# Fitting a minibinder to a mycobacterial nitrate reductase

This site poses a problem of mixed chemistry: strands rich in valine and leucine lie among charged side chains and proline-rich loops. A binder must cover the greasy surface without leaving polar groups unpaired. The target is a nitrate reductase from Mycobacteriaceae, possibly just one domain, and the binder is a helical miniprotein of 91 residues. All structures and binding outcomes here are computed, and none comes from an assay.

Target sequence: MRGFVNPGGAASASTAPRPDPGHVRTLKAVVAEVLRLDAEATVVVQQLACVEPGCPPVETVIGVLGTPRRTWKFARPTADISSAELQAHLTDYPEGHDHDHAD

Starting binder: SKKKKNRKKALKLLKEFLEWSRDTLKKYGPELFKDIIEYAEERIKDADEFLKEDEEEGEEEIKELVKETFDYFKQYNITPDEEKIYKLLNN

Backbone model:
């Protein structure tokens, strides 16, 4: 099994605990409030664990579904993203990290 | 009927989740997440088949599709918005 060993004692992306549901709910509420999403908008929080060598640590991807889709990526576990940090980030990047390099 | 409309809405939300997950995983690691991407593509096809039939395809089969799909993604720490979808399926 690849990438699940954590030899430095640092938290490995492959072993990050599942985020607390209450915290996820709070982050989703921040997204909806800052971006003024209506009640039908769907927010998804994905904590991605990469098990391959050379991959970054655990990442969190937050998405607003619909048209257009908007996506933000954080190189941290979901638990490490505070509401204040998310609010500031969404304010700076209201259309997402979907970046001009999608070309 | 209201139940049929709710089932259609639930299937559309499931499909939207699957498409977003597939596209996100393809963007960040198409080879790394190949199995999850293929799973999502097959479940998108399943959801589309239920949407085409539109009639009496079996409420239980749709519930099973949703549950199996969400159980699969949860083992990979992908947190779906399952409460909204289950409320639709149970009404």
């Amino acid at each position: 099994m690849r990438g699940f060993v954590n030899p430095g004692g640092a938290a490995s992306a492959s072993t990050a605990p599942r985020p607390d549901p209450g915290h996820v709910r709070t982050l989703k509420a921040v997204v909806a409030e800052v971006l003024r999403l209506d009640a039908e908008a769907t927010v998804v929080v994905q904590q991605l664990a990469c098990v391959e060598p050379g991959c970054p640590p655990v990442e969190t991807v937050i998405g607003v579904l619909g048209t257009p889709r908007r996506t933000w990526k954080f190189a941290r576990p979901t638990a490490d993203i505070s509401s204040a940090e998310l609010q500031a980030h969404l304010t700076d990047y209201p259309e997402g990290h979907d970046h001009d390099h999608a070309d | 009927s209201k139940k049929k409309k709710n089932r259609k809405k639930a299937l559309k939300l499931l499909k939207e989740f699957l498409e977003w997950s597939r596209d996100t995983l393809k963007k960040y690691g198409p080879e790394l997440f190949k199995d999850i991407i293929e799973y999502a593509e097959e479940r998108i096809k399943d959801a589309d088949e239920f949407l085409k039939e539109d009639e009496e395809e079996g409420e239980e089969e749709i519930k099973e599709l949703v549950k199996e799909t969400f159980d699969y993604f949860k083992q990979y720490n992908i947190t779906p918005d399952e409460e909204k979808i289950y409320k639709l399926l149970n009404n």

Each round edits the parent sequence, the best binder so far, and is compared with it.

## Helix 1 and the loop after helix 3

Round 1 makes Y28H in helix 1, where Tyr28 rests on target Leu48 and Val61. The predicted outcome is no real change in affinity. His28 keeps Leu48 and trades Val61 for a hydrogen bond to target Glu59, plausibly an even exchange. The parent sequence stays.

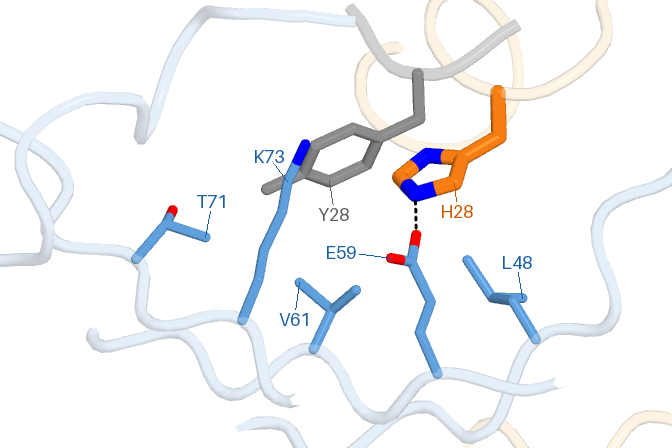
Y28H beside target Leu48, Glu59 and Val61, with the old side chain gray, the new one orange and target residues blue. The close-ups each come from a single predicted structure, whose polar contacts are dashed; the description keeps to bonds found in a majority of the models.

Round 2 combines D23Q and K74E. Asp23 in helix 1 forms a salt bridge with target Arg69, while Lys74 in helix 3 has no steady partner. The changes hurt predicted binding and are dropped. No reliable pose emerges. Glutamine cannot supply the charge that pairs with Arg69, but the charge reversal at 74 could also be responsible.

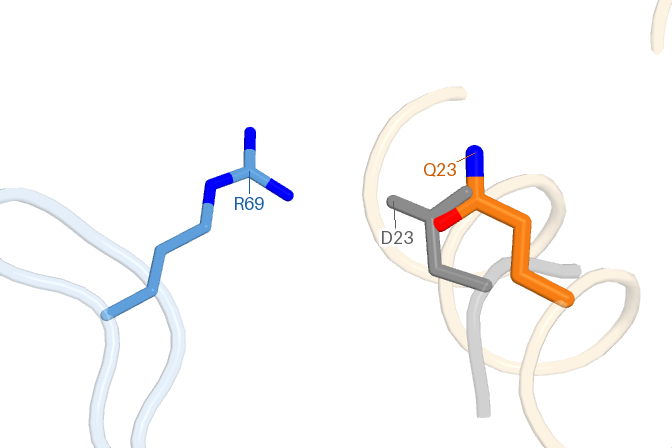
D23Q with target Arg69.

In round 3 the binder is altered by S21A and D81N. Ser21 hydrogen-bonds to target Gln46, and Asp81, in the loop, lies against target Thr42. The modelled grip is kept much as it was. Ala21 has no lasting contact and Asn81 only grazes Thr42 and its neighbours, suggesting that neither original side chain is essential. Neither edit is kept.

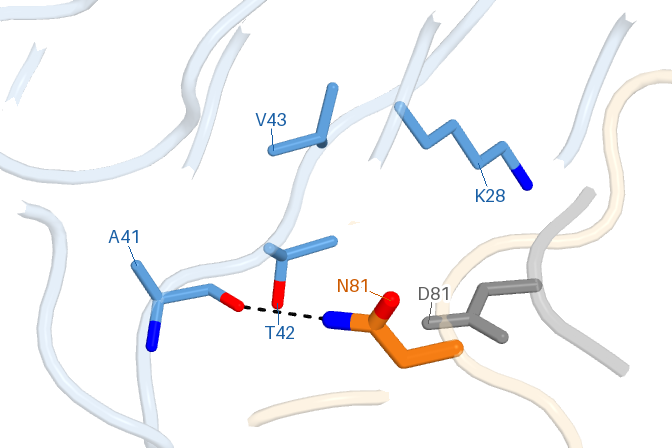
D81N near target Lys28, Ala41, Thr42 and Val43.

Round 4 brings S21T and N77R. Ser21 is again bonded to target Gln46, and loop residue Asn77 touches target Gln47 and pairs with its backbone. In the prediction, the edits appear to compromise binding, so both are discarded. The complex cannot be placed with confidence. A branched threonine or a long arginine might crowd the interface, but their effects cannot be separated.

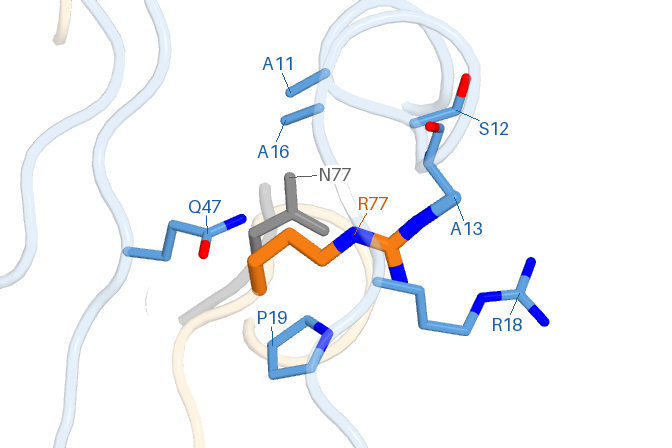
N77R near target Arg18, Pro19 and Gln47.

Round 5 tests T79D in the loop, where Thr79 makes a backbone hydrogen bond with target Val45. The predicted outcome is a gain of affinity. Asp79 preserves that bond, touches target Val24 and forms a salt bridge with target Lys28. Giving this lysine a polar partner probably explains the gain, and T79D enters the parent sequence.

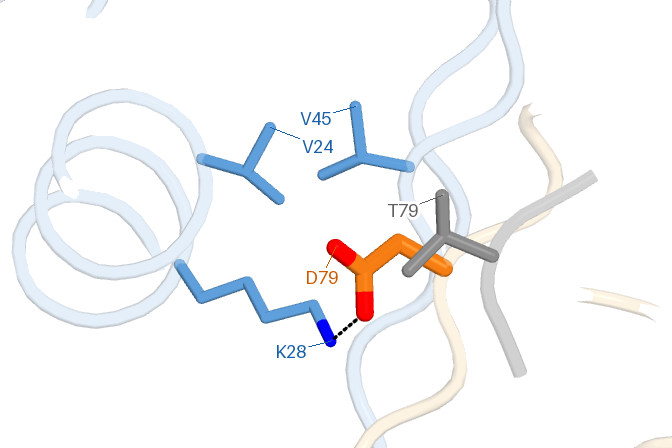
T79D with target Val24, Lys28 and Val45.

## Helix 2 and the polar rim

Round 6 pairs A40Y and A47G in helix 2, where neither alanine steadily touches the target. The changes hurt predicted binding severely and are dropped. No dependable pose is found. The damage may lie in the binder's own fold, since tyrosine needs much more room than alanine and glycine tends to destabilize helices.

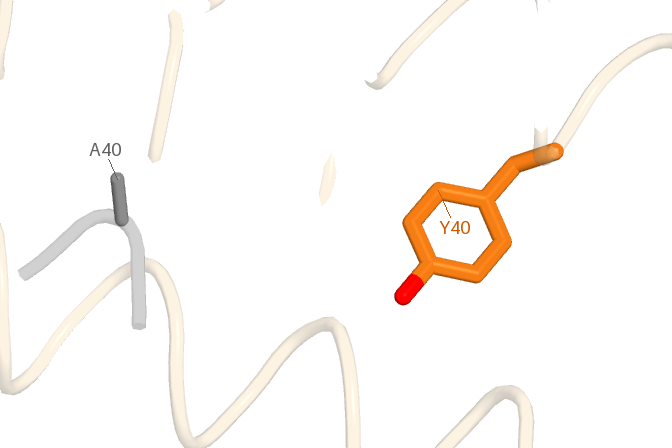
A40Y, with the variant laid onto the earlier design's pose and no target residue close enough to draw.

Round 7 alters helix 1 by K9R, at a lysine that leans on target Glu40 and forms a salt bridge with it. The computed grip is about the same. Arg9 retains the bridge, so either positive side chain seems to serve. The parent sequence keeps lysine.

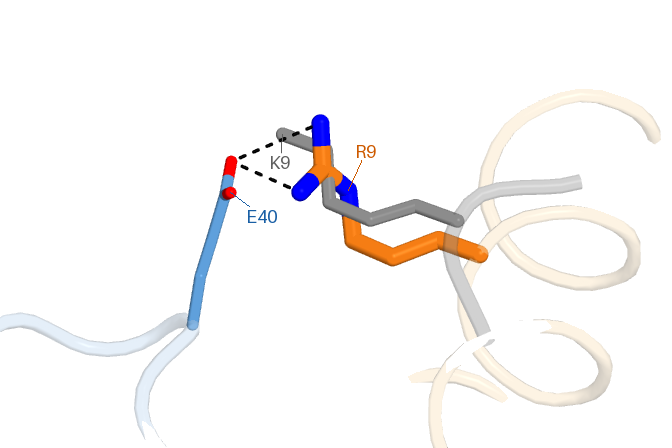
K9R with target Glu40.

Round 8 introduces Q75K and N77S. Gln75 in helix 3 brushes target Arg18, while Asn77 touches target Pro19 and Gln47. The pair appears neutral in the model and is not adopted. Lys75 just reaches target Pro7. Ser77 loses the packing but holds the backbone bond to Gln47, which may be what matters most here.

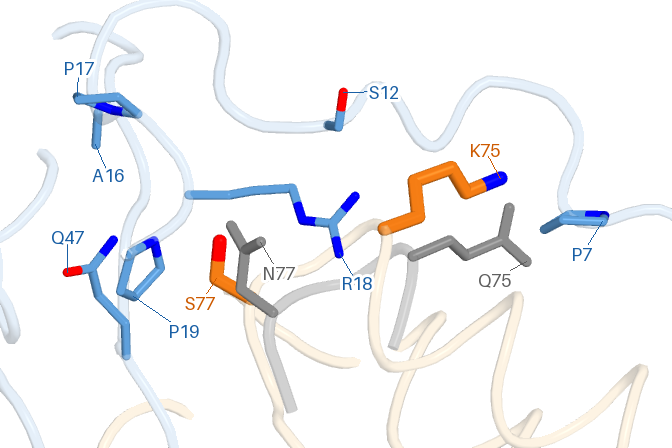
N77S and Q75K near target Pro7, Arg18, Pro19 and Gln47.

Round 9 makes E19Q and D79S. Glu19 in helix 1 skims target Arg69, and Asp79 contacts target Val24, Lys28 and Val45. The predicted outcome is essentially unchanged affinity. Gln19 stays marginal, while Ser79 hydrogen-bonds to Lys28 and keeps the Val45 backbone pairing. A well-placed polar contact with the lysine may therefore suffice without a charge. The parent sequence stands.

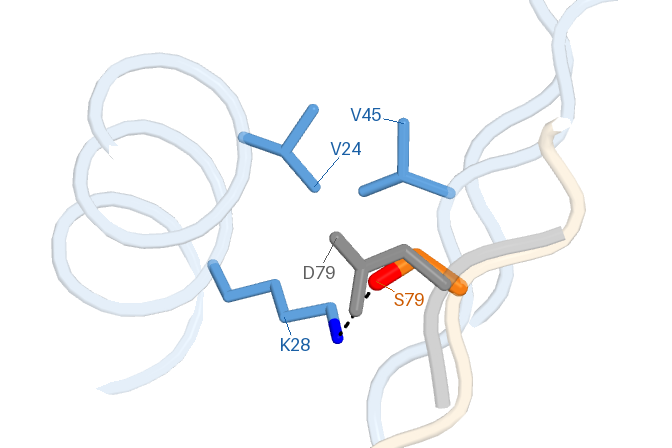
D79S with target Val24, Lys28 and Val45.

## The strand face and its surroundings

Round 10 tests F17L in helix 1, where Phe17 sits against target Val44. The change helps predicted binding and is carried forward. Leu17 leans on target Leu65 instead. Binder Leu13 now meets target Thr42, and binder Asp35 and Tyr39 reach target Pro7, although the Lys9 salt bridge is lost. The smaller side chain may let the helices settle more closely.

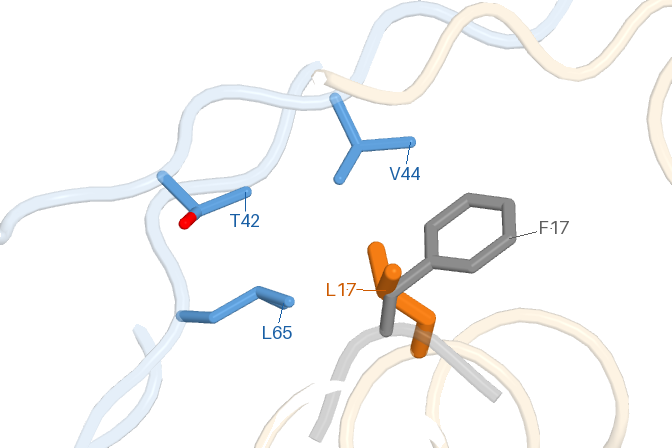
F17L among target Thr42, Val44 and Leu65.

In round 11 the binder is altered by Y76I in helix 3, where Tyr76 hydrogen-bonds to the backbone of target Gly8. The modelled grip holds level. The pose shifts, Ile76 makes a backbone hydrogen bond to target Gln46, and binder contacts with target Phe4 and Pro7 are lost as others form. Gains and losses seem to cancel, and the edit is set aside.

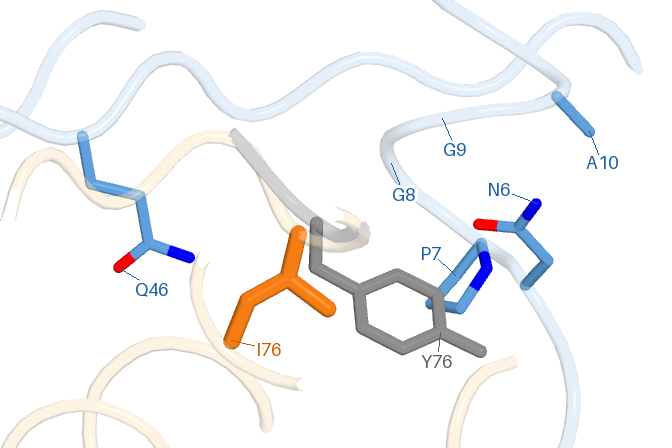
Y76I near target Pro7, Gly8 and Gln46.

Round 12 joins W20F and Q75E. Trp20 in helix 1 covers target Val44, Gln46, Val61, Gly63, Leu65 and Arg69, and Gln75 now hydrogen-bonds to target Asn6. By the computation, the edits appear to boost binding, and both join the parent sequence. Phe20 covers the same patch except Gln46, Glu75 makes only glancing contacts, and binder Tyr28 gains a hydrogen bond to the backbone of target Pro57. A smaller ring may fit this largely nonpolar face better, though neither edit is tested alone.

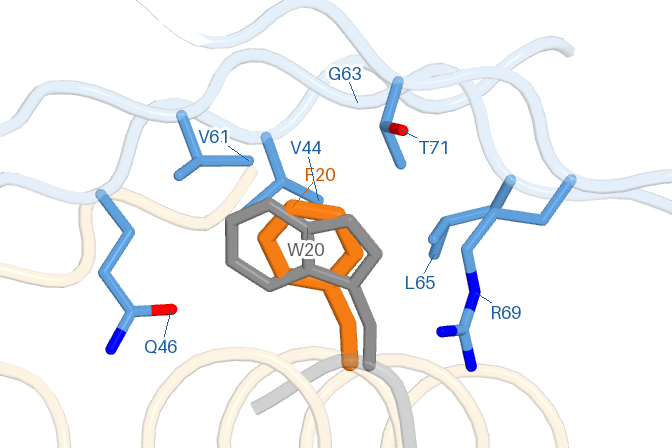
W20F over target Val44, Gln46, Val61, Gly63, Leu65 and Arg69.

Round 13 makes T24N and P80G. Thr24 in helix 1 hydrogen-bonds to target Gln46 and touches target Val61, while the backbone of loop residue Pro80 bonds to target Lys28. The predicted outcome is a gain of affinity, so both are retained. These contacts persist and Asn24 also reaches target Leu48, though binder Tyr28 and Leu32 lose some contact nearby. Asparagine's extra reach or glycine's flexibility could be the cause.

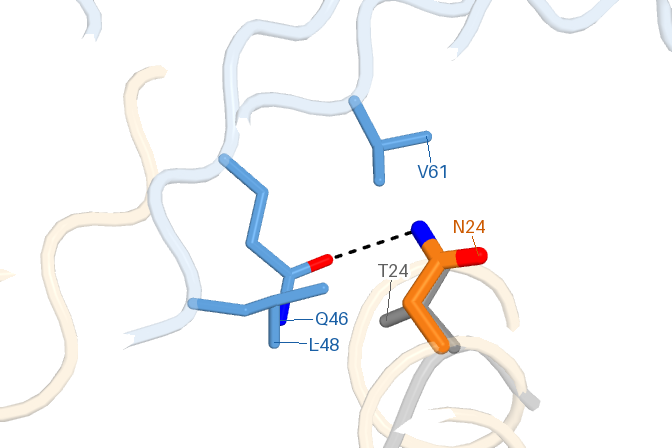
T24N with target Gln46, Leu48 and Val61.

## Helix 3 and the contacts with target loops

Round 14 tests E61Y in helix 3, where Glu61 has no steady target contact. The change hurts predicted binding and is dropped. Tyr61 finds no partner either, yet the pose shifts. Binder Leu13, Leu17 and Leu25 lose their hold on target Thr42, Leu65 and Leu48, respectively. That lost packing may account for the decline, but the contacts do not explain the shift.

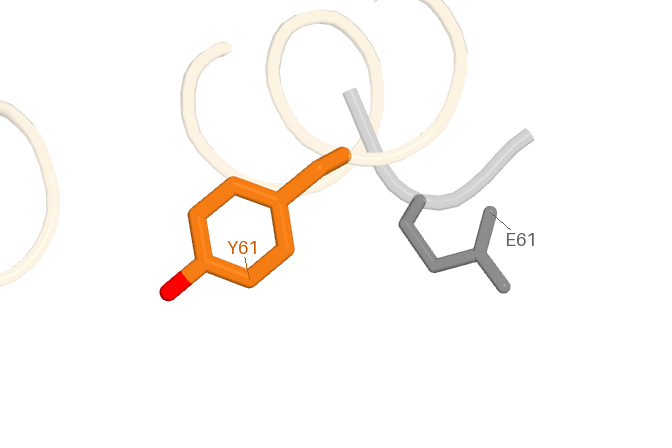
E61Y, with no target residue close enough to draw.

Round 15 alters helix 2 by I36E, at an isoleucine resting on target Phe4 and Pro7. The computed grip is roughly unchanged. Glu36 keeps Pro7 but gives up Phe4, suggesting that this edge tolerates a polar residue. The parent sequence keeps isoleucine.

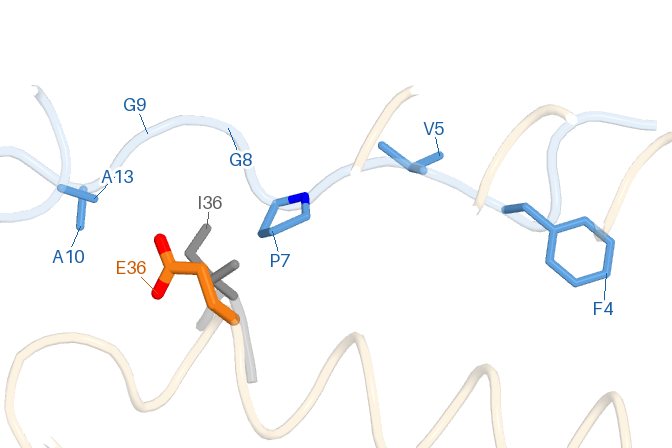
I36E near target Phe4 and Pro7.

Round 16 combines D23P and Y28L. Asp23 pairs with target Arg69. Tyr28 by now lies against target Leu48, Ala49, Pro56, Pro57 and Glu59, and hydrogen-bonds to the backbone of that loop. In the prediction, the edits appear to compromise binding badly, and neither is kept. The pose moves, Pro23 loses the salt bridge, and Leu28 merely brushes target Ala49 and Val51. Proline probably distorts helix 1, and leucine has no polar group for the loop, so either could be at fault.

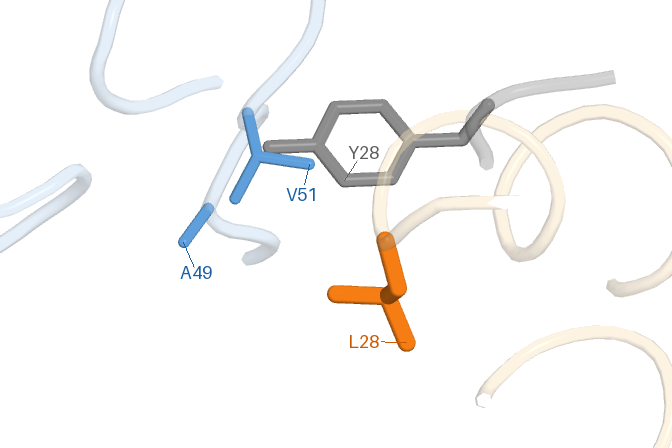
Y28L near target Ala49 and Val51, with the old binder laid onto the new pose.

## What the site asks of a binder

The best design comes from round 13 and carries F17L, W20F, T24N, Q75E, T79D and P80G. Its interface is modelled with confidence, and it is predicted to bind far better than the starting binder.

Final binder: SKKKKNRKKALKLLKELLEFSRDNLKKYGPELFKDIIEYAEERIKDADEFLKEDEEEGEEEIKELVKETFDYFKEYNIDGDEEKIYKLLNN

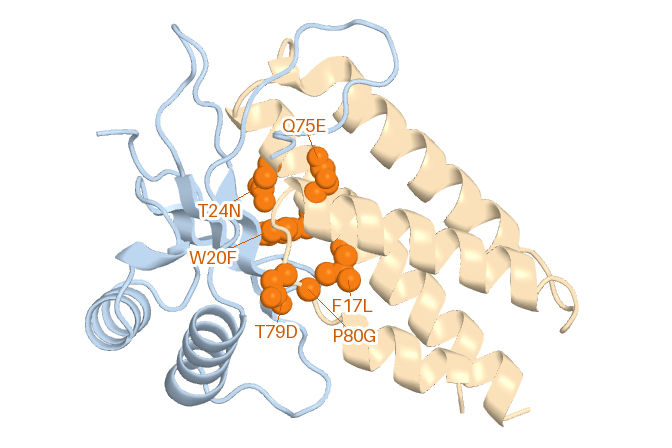
The whole final complex, with the target pale blue, the binder pale orange and side chains that differ from the start as orange spheres.

The predictions favor moderately sized hydrophobic side chains along helix 1: binder Leu13, Leu17, Phe20 and Leu25 cover target Thr42, Val44, Leu65, Val61 and Leu48. Around them, the favored design has polar Asn24 at target Gln46, acidic Asp23 at target Arg69, and a ring able to hydrogen-bond at binder position 28, against the target's proline-rich loop.

The binder's loop supplies the other anchor, pairing its backbone at 77 and 79 with target Gln47 and Val45. Small polar residues suit both positions, with aspartate or serine at 79 engaging target Lys28.

The predictions argue against tyrosine at binder position 61, even though it makes no steady target contact. More tentatively, because these edits come in pairs, they discourage removing the acid at 23, placing proline or glycine within helices, leucine at 28, and added bulk at 21, 40 or 77.